The nanobody covers a patch of strands and a short loop on a DUF2922 domain-containing protein from Eubacteriales, where charged, polar and hydrophobic side chains lie close together. All structures and effects here are model predictions, plausible but not checked by experiment.

Target sequence: MKGGIFKMADKSLVMTFINQEGTRANITLPGVKDNITQQEVSVVMDTIIAGNVFASSGGDLLSKHSAQVTERNVTELNVR

Starting nanobody: QVQLVESGGGLVQAGGSLRLSCAASGSIGNILATGWYRQAPGKQRELVATITDGGSTYYADSVKGRFTISRDNAKNTVYLQMNSLKPEDTAVYYCRHAQEGGPDEIYYWGQGTQVTVSS

Predicted starting complex, target first:
Amino acid sequence: MKGGIFKMADKSLVMTFINQEGTRANITLPGVKDNITQQEVSVVMDTIIAGNVFASSGGDLLSKHSAQVTERNVTELNVR
Amino acid sequence: QVQLVESGGGLVQAGGSLRLSCAASGSIGNILATGWYRQAPGKQRELVATITDGGSTYYADSVKGRFTISRDNAKNTVYLQMNSLKPEDTAVYYCRHAQEGGPDEIYYWGQGTQVTVSS
Repeated sequence: MKGGIFKMADKSLVMTFINQEGTRANITLPGVKDNITQQEVSVVMDTIIAGNVFASSGGDLLSKHSAQVTERNVTELNVR
Repeated sequence: QVQLVESGGGLVQAGGSLRLSCAASGSIGNILATGWYRQAPGKQRELVATITDGGSTYYADSVKGRFTISRDNAKNTVYLQMNSLKPEDTAVYYCRHAQEGGPDEIYYWGQGTQVTVSS
């Protein structure tokens, strides 16, 4: 596994795979670094498939489908 | 809509070979994977082999090493090469496309082709 994609931040990486039944399966990593690259994500996804440690309802993960980075921003409002 | 037509089934002696074809036509969308399933009398339909859009494959343990799934994109056809056939392989074989079509996958099934393996 290539290191360096984990950072305590408000961004999450959503990785989508295709399983044995041909269904999409998602794995989300919270707190990823701001400057993750396509290559870093691709390597992580390959490692996840090769490790075969994640179960899905449609069987083992077979291939990469897609990936996206999502960001959450929370603004607290003082209502007291 | 997508239509799937299986062909290539038949009667074969144990140890023999057959090649099944699954030809797709119609409004073919974003295919995630194509699978071959089989159903013997009185049994549940079971997954035999999968090929994903990117070419990754899966085989059930009962057929691994004997069956090969492949795809010819020019013909919109997926094949199942079945070698070293056993009587236990006797079943109706169905192909299924899993297609991306909103929040859930859309599945298209063929009508099935009978494979009978005599001892």

Numbering runs sequentially along each chain, without an antibody scheme. Every mutation is in the binder, and each variant is built on and compared with the best design so far.

## Variant 1: T50A and Y58F

In CDR2, Thr50 and Tyr58 both rest against target Gln20 and Leu62, and Thr50 hydrogen-bonds to the Gln20 backbone. With both mutations, the binder is predicted to fall far behind the starting design. No reliable binding pose emerges. Each mutation removes a hydroxyl, and their effects can't be separated.

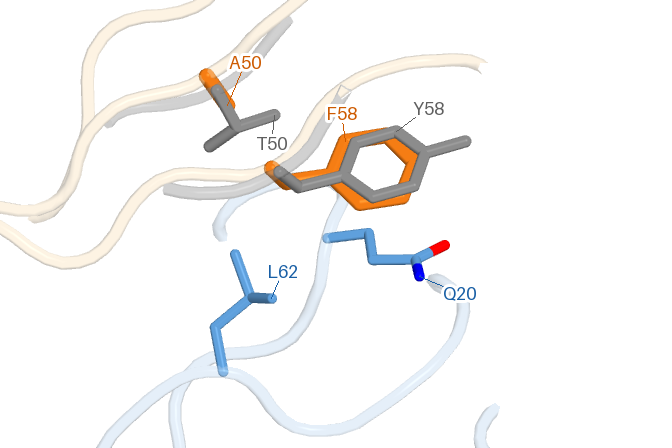
T50A and Y58F laid onto the earlier pose near Gln20 and Leu62, with old side chains gray, new ones orange and target residues blue. Each close-up shows one of several predicted models, with close polar atoms joined by dashes; some don't hold up in repeat predictions, and the text doesn't count them.

## Variant 2: T50I

Here Thr50 changes alone, keeping its branched shape but losing the hydroxyl that reaches the target's Gln20 backbone. The predicted effect is a large drop in affinity. The model can't place the binder with confidence, which suggests that hydrophobic bulk is no substitute for that hydrogen bond.

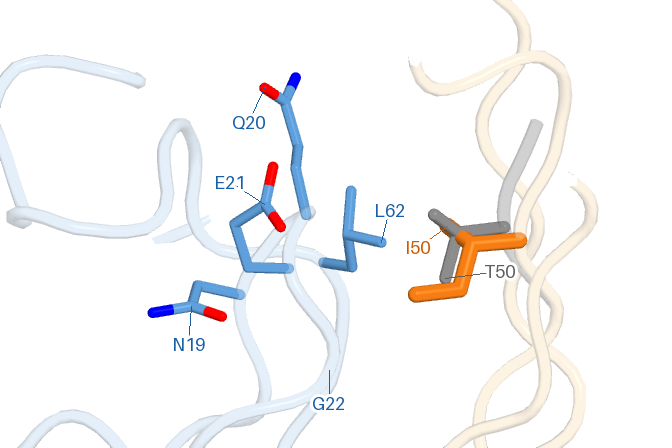
T50I beside target Gln20, Glu21 and Leu62.

## Variant 3: S56K and E105D

Ser56 in CDR2 touches target Leu62 and hydrogen-bonds to its backbone. Glu105 in CDR3 touches target Thr23 and holds Arg24 by a salt bridge and a hydrogen bond to its backbone. The calculations indicate that the pair is neutral toward complex formation. Lys56 moves to target Ser63, while Asp105 leaves Thr23 but keeps the Arg24 bonds, so a shorter acid seems adequate. Binder Arg96 also loses its salt bridge to target Glu21.

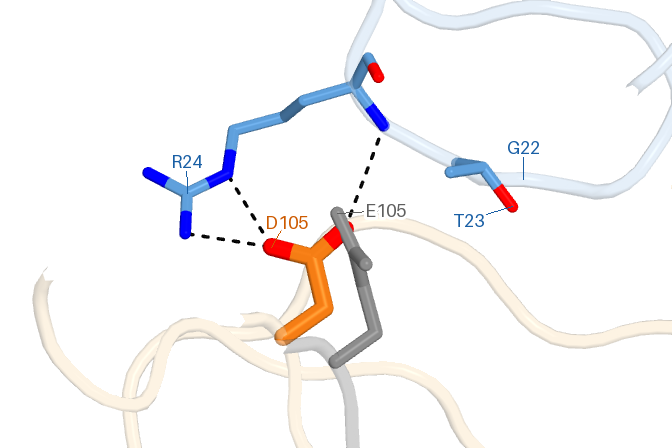
E105D with target Gly22, Thr23 and Arg24.

## Variant 4: T50L

Leucine now replaces the threonine that sits against target Gln20 and Leu62. With T50L, the binder is expected to underperform the best design so far. The loss is milder than with isoleucine, though the pose is again uncertain. All three replacements lack a hydroxyl, which points to the bond with the Gln20 backbone.

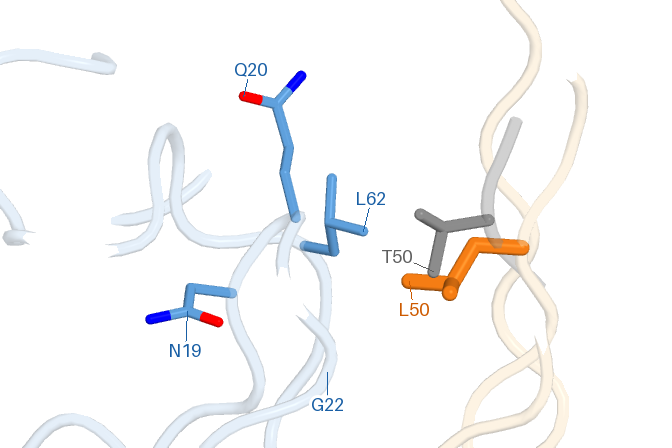
T50L near target Gln20, Gly22 and Leu62.

## Variant 5: D104W

Asp104 in CDR3 only grazes target Arg24. Tryptophan leaves predicted affinity about where it was. Trp104 hydrogen-bonds to Arg24 through its backbone, so the large ring probably contributes little.

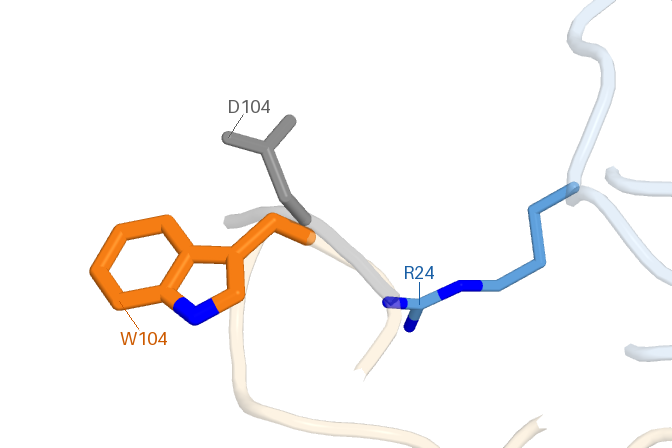
D104W and target Arg24.

## Variant 6: G102K

Gly102 in CDR3 hydrogen-bonds to target Arg24 through its backbone. The calculations find G102K neutral for binding. Lys102 makes no lasting contact, but neighboring Gly101 takes over the bond, apparently compensating.

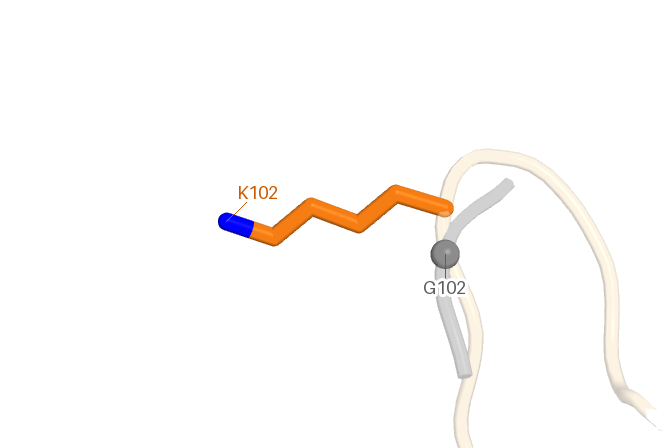
G102K, with no target residue close enough to draw.

## Variant 7: L32F

Leu32 in CDR1 lies against target Ile18 and Arg24. Carrying L32F, the binder should track the best design so far closely in predicted affinity. The ring additionally reaches target Thr23 and His65, but binder Thr50 loses touch with target Leu62 and Ser56 loses its hydrogen bond there. Gains and losses may cancel.

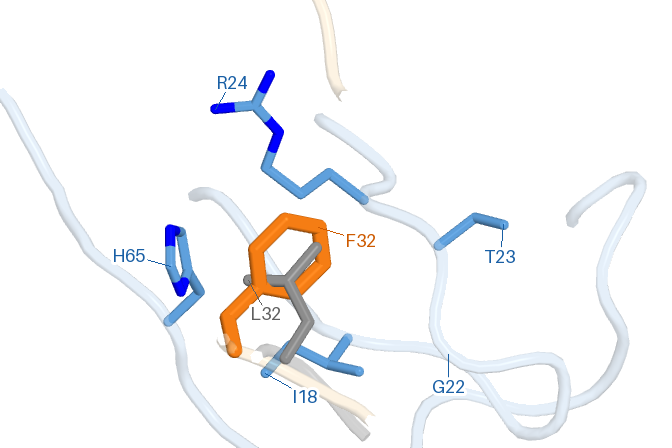
L32F among target Ile18, Thr23, Arg24 and His65.

## Variant 8: E100Y

Glu100 in CDR3 leans on target Arg24 and forms a salt bridge with it. Here's what tyrosine does to predicted affinity: very little. The ring lies against Arg24 and target His65, perhaps making up for the lost charge pair. Elsewhere, binder Arg96 loses its salt bridge.

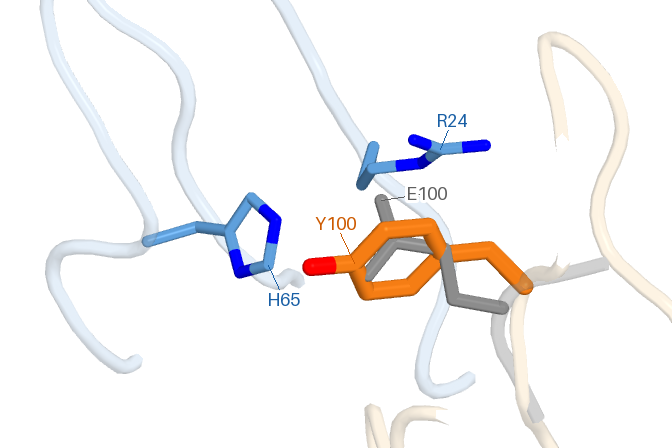
E100Y with target Arg24 and His65.

## Variant 9: A33M and Y107L

Ala33 in CDR1 brushes target Ile18 and Gly22, and Tyr107 in CDR3 hydrogen-bonds to target Thr23. The calculations indicate that the pair strongly disfavors complex formation. No dependable pose results. Methionine may crowd a tight spot, or leucine may be a poor substitute for the ring.

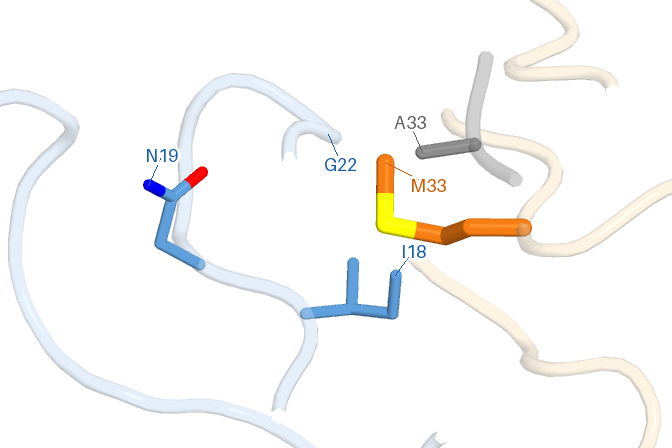
A33M near target Ile18, Asn19 and Gly22.

## Variant 10: G102F

Phenylalanine replaces the glycine whose backbone bonds to target Arg24. With G102F, the binder is predicted to match the best design so far. As with lysine, the new residue has no stable contact and binder Gly101 supplies the bond, so this side chain probably points away.

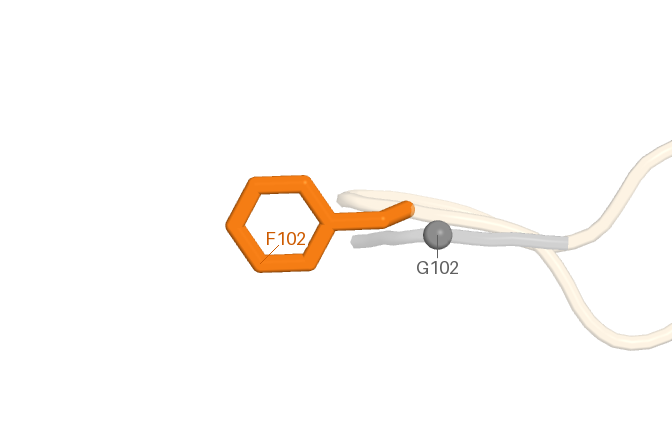
G102F, with no target residue within drawing range.

## Variant 11: R96Y

Arg96 in CDR3 forms a salt bridge with target Glu21 and hydrogen-bonds to its backbone. Tyrosine sharply lowers predicted affinity, and the model finds no convincing pose. Variants 3 and 8 lose the salt bridge without harm, so arginine's backbone bond or its fit may matter more than the charge pair.

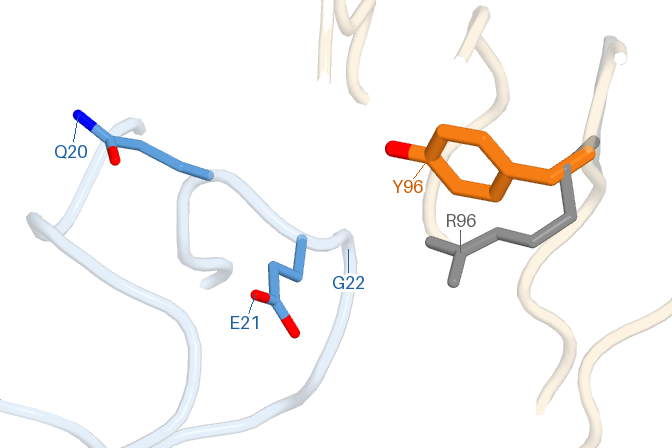
R96Y beside target Gln20, Glu21 and Gly22.

## Variant 12: L32K and Y58S

Leu32 covers target Ile18 and Arg24, while Tyr58 covers target Gln20 and Leu62. The calculations weigh heavily against binding with this pair, and the pose is unresolved. Lysine brings positive charge near Arg24 and serine removes an aromatic surface, so either could be responsible.

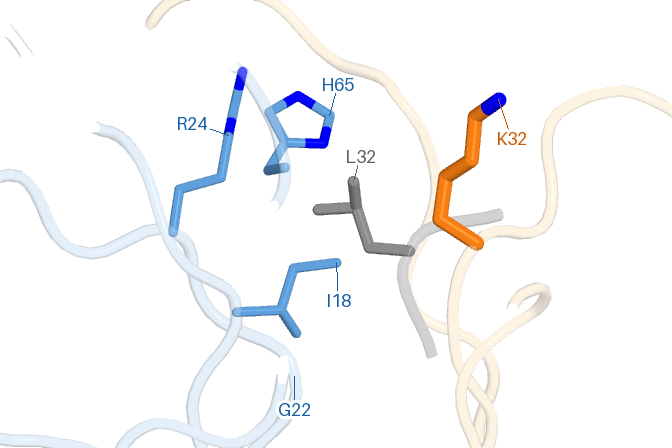
L32K laid onto the earlier pose near target Ile18, Arg24 and His65.

## Variant 13: N30G and A98S

Asn30 in CDR1 has no persistent target contact, and Ala98 in CDR3 sits against target Gly22. With both mutations, the binder is predicted to outbind the best design so far, and both are carried forward. Ser98 hydrogen-bonds to the Gly22 backbone, while Gly30 stays clear of the target. A small hydroxyl suits the accessible backbone of a glycine, but neither mutation is tested alone.

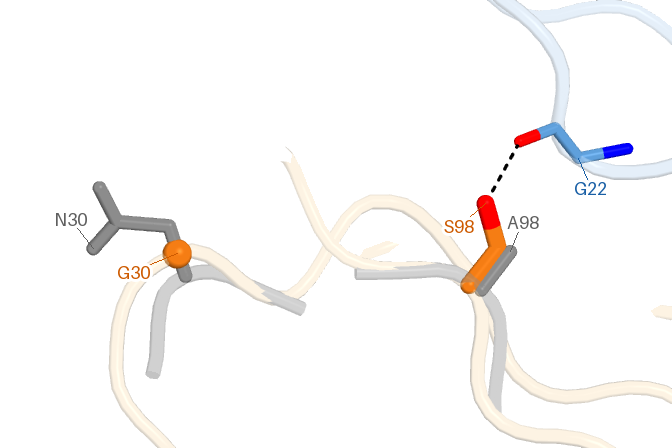
A98S and N30G, with target Gly22.

## Variant 14: Y107F

This removes the hydroxyl from Tyr107, which hydrogen-bonds to target Thr23. It raises predicted affinity and is kept. Phe107 rests against Thr23, and binder Ala33 settles onto target Gly22. The ring's fit seems to be worth more than the hydrogen bond.

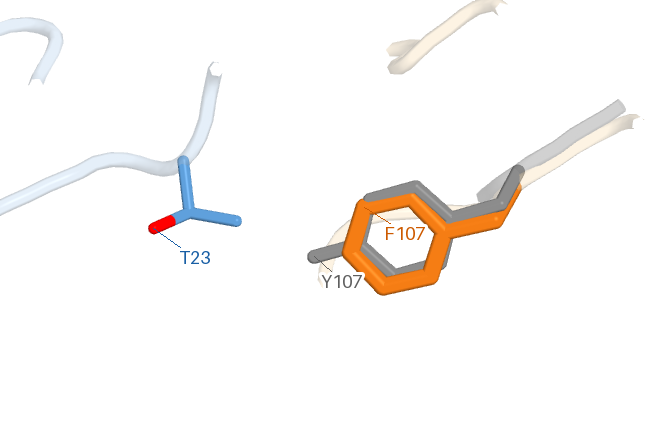
Y107F against target Thr23.

## Variant 15: D104S

Asp104, in marginal contact with target Arg24, becomes serine. The calculations show no real change in binding. Ser104 is just as peripheral, and with tryptophan also tolerated, neither size nor charge seems important here.

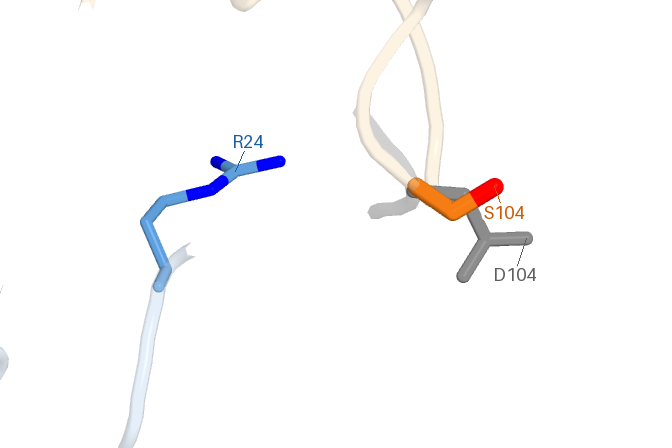
D104S and target Arg24.

## Variant 16: T52Y and E105W

Thr52 in CDR2 nestles against target Ile18 and Leu62, while Glu105 touches target Thr23 and bonds to Arg24. With these two aromatics, the binder is expected to bind far more weakly than the best design so far. No trustworthy pose appears. Crowding at 52, loss of the acid at 105, or both could explain it.

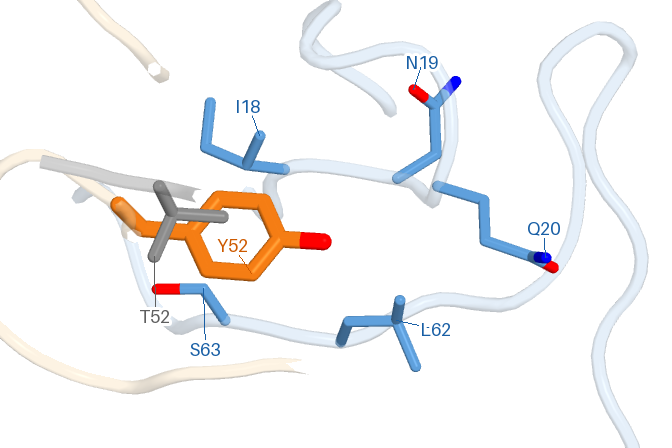
T52Y among target Ile18, Gln20, Leu62 and Ser63.

## Variant 17: E105P

Glu105 now changes alone, giving up the carboxylate that holds target Arg24. Proline lowers predicted affinity. Pro105 touches only target Thr23, and binder Leu32 and Glu100 no longer lie against Arg24. Since aspartate is tolerated in variant 3, an acid here probably positions that arginine, though proline may also distort the loop.

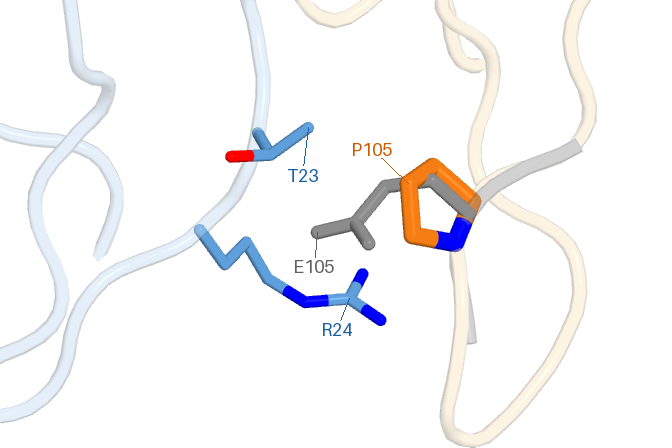
E105P with target Thr23 and Arg24.

## Variant 18: G54A

Gly54 in CDR2 has no regular contact with the target. The calculations indicate that G54A favors complex formation, and it is carried forward. Ala54 only skims target Ser63, too little to explain the gain. Alanine may instead steady the loop.

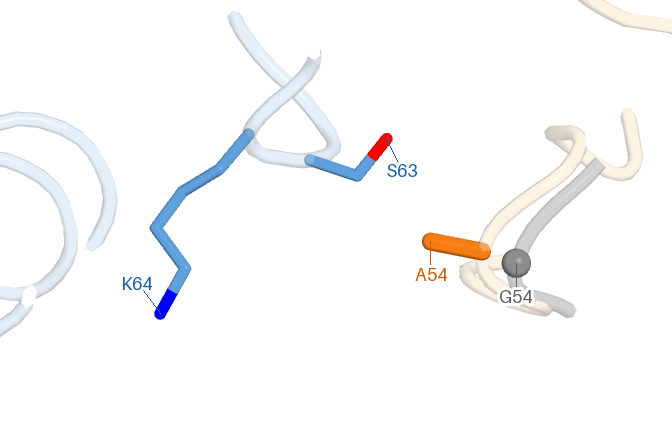
G54A near target Ser63 and Lys64.

## Variant 19: G101D

Gly101 in CDR3 makes no sustained target contact in the best design so far. With G101D, predicted binding stays about level, so it isn't kept. Asp101 makes only faint contact with target Arg24, forming no salt bridge, while binder Asp104 gains a backbone bond to it.

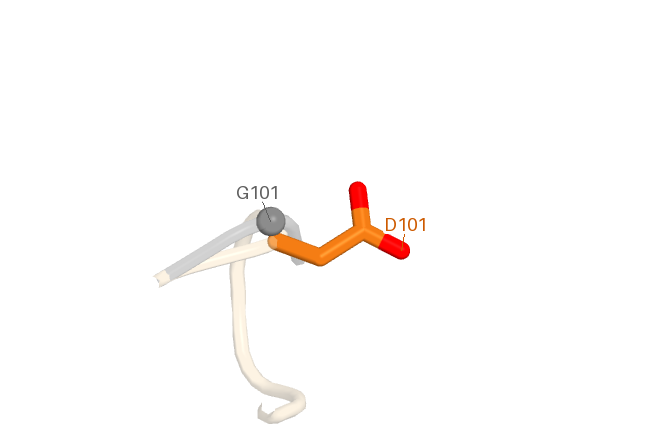
G101D, with no target residue near enough to show.

## What this target wants

The best design overall is variant 18, carrying N30G, G54A, A98S and Y107F. It is predicted to bind far better than the start, with moderate confidence in the modelled interface.

Final nanobody: QVQLVESGGGLVQAGGSLRLSCAASGSIGGILATGWYRQAPGKQRELVATITDAGSTYYADSVKGRFTISRDNAKNTVYLQMNSLKPEDTAVYYCRHSQEGGPDEIFYWGQGTQVTVSS

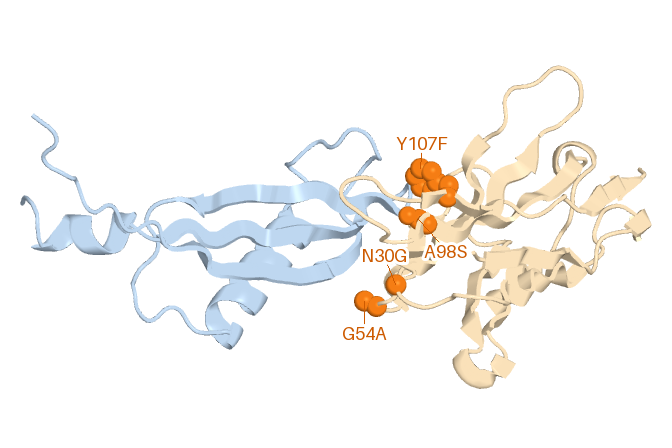
The final complex, with the target pale blue, the binder pale orange and changed side chains as orange spheres.

The predictions favor polar groups that meet the target's backbone from Gln20 to Gly22: binder Thr50, Arg96 and probably Ser98, whose effect is tied to N30G. Target Arg24 calls for an acid at binder position 105, whereas the acid at 100 is replaceable.

Around these anchors, the model prefers phenylalanine at 107 against target Thr23 and alanine over glycine at 54. It accepts leucine or phenylalanine at 32 over target Ile18. Positions 101, 102 and 104 tolerate the changes tried but gain nothing.

Avoid hydrophobic replacements at 50, tyrosine at 96 and proline at 105. Keeping Ala33 and Thr52 small and retaining Tyr58 is prudent, though that evidence comes only from paired mutations.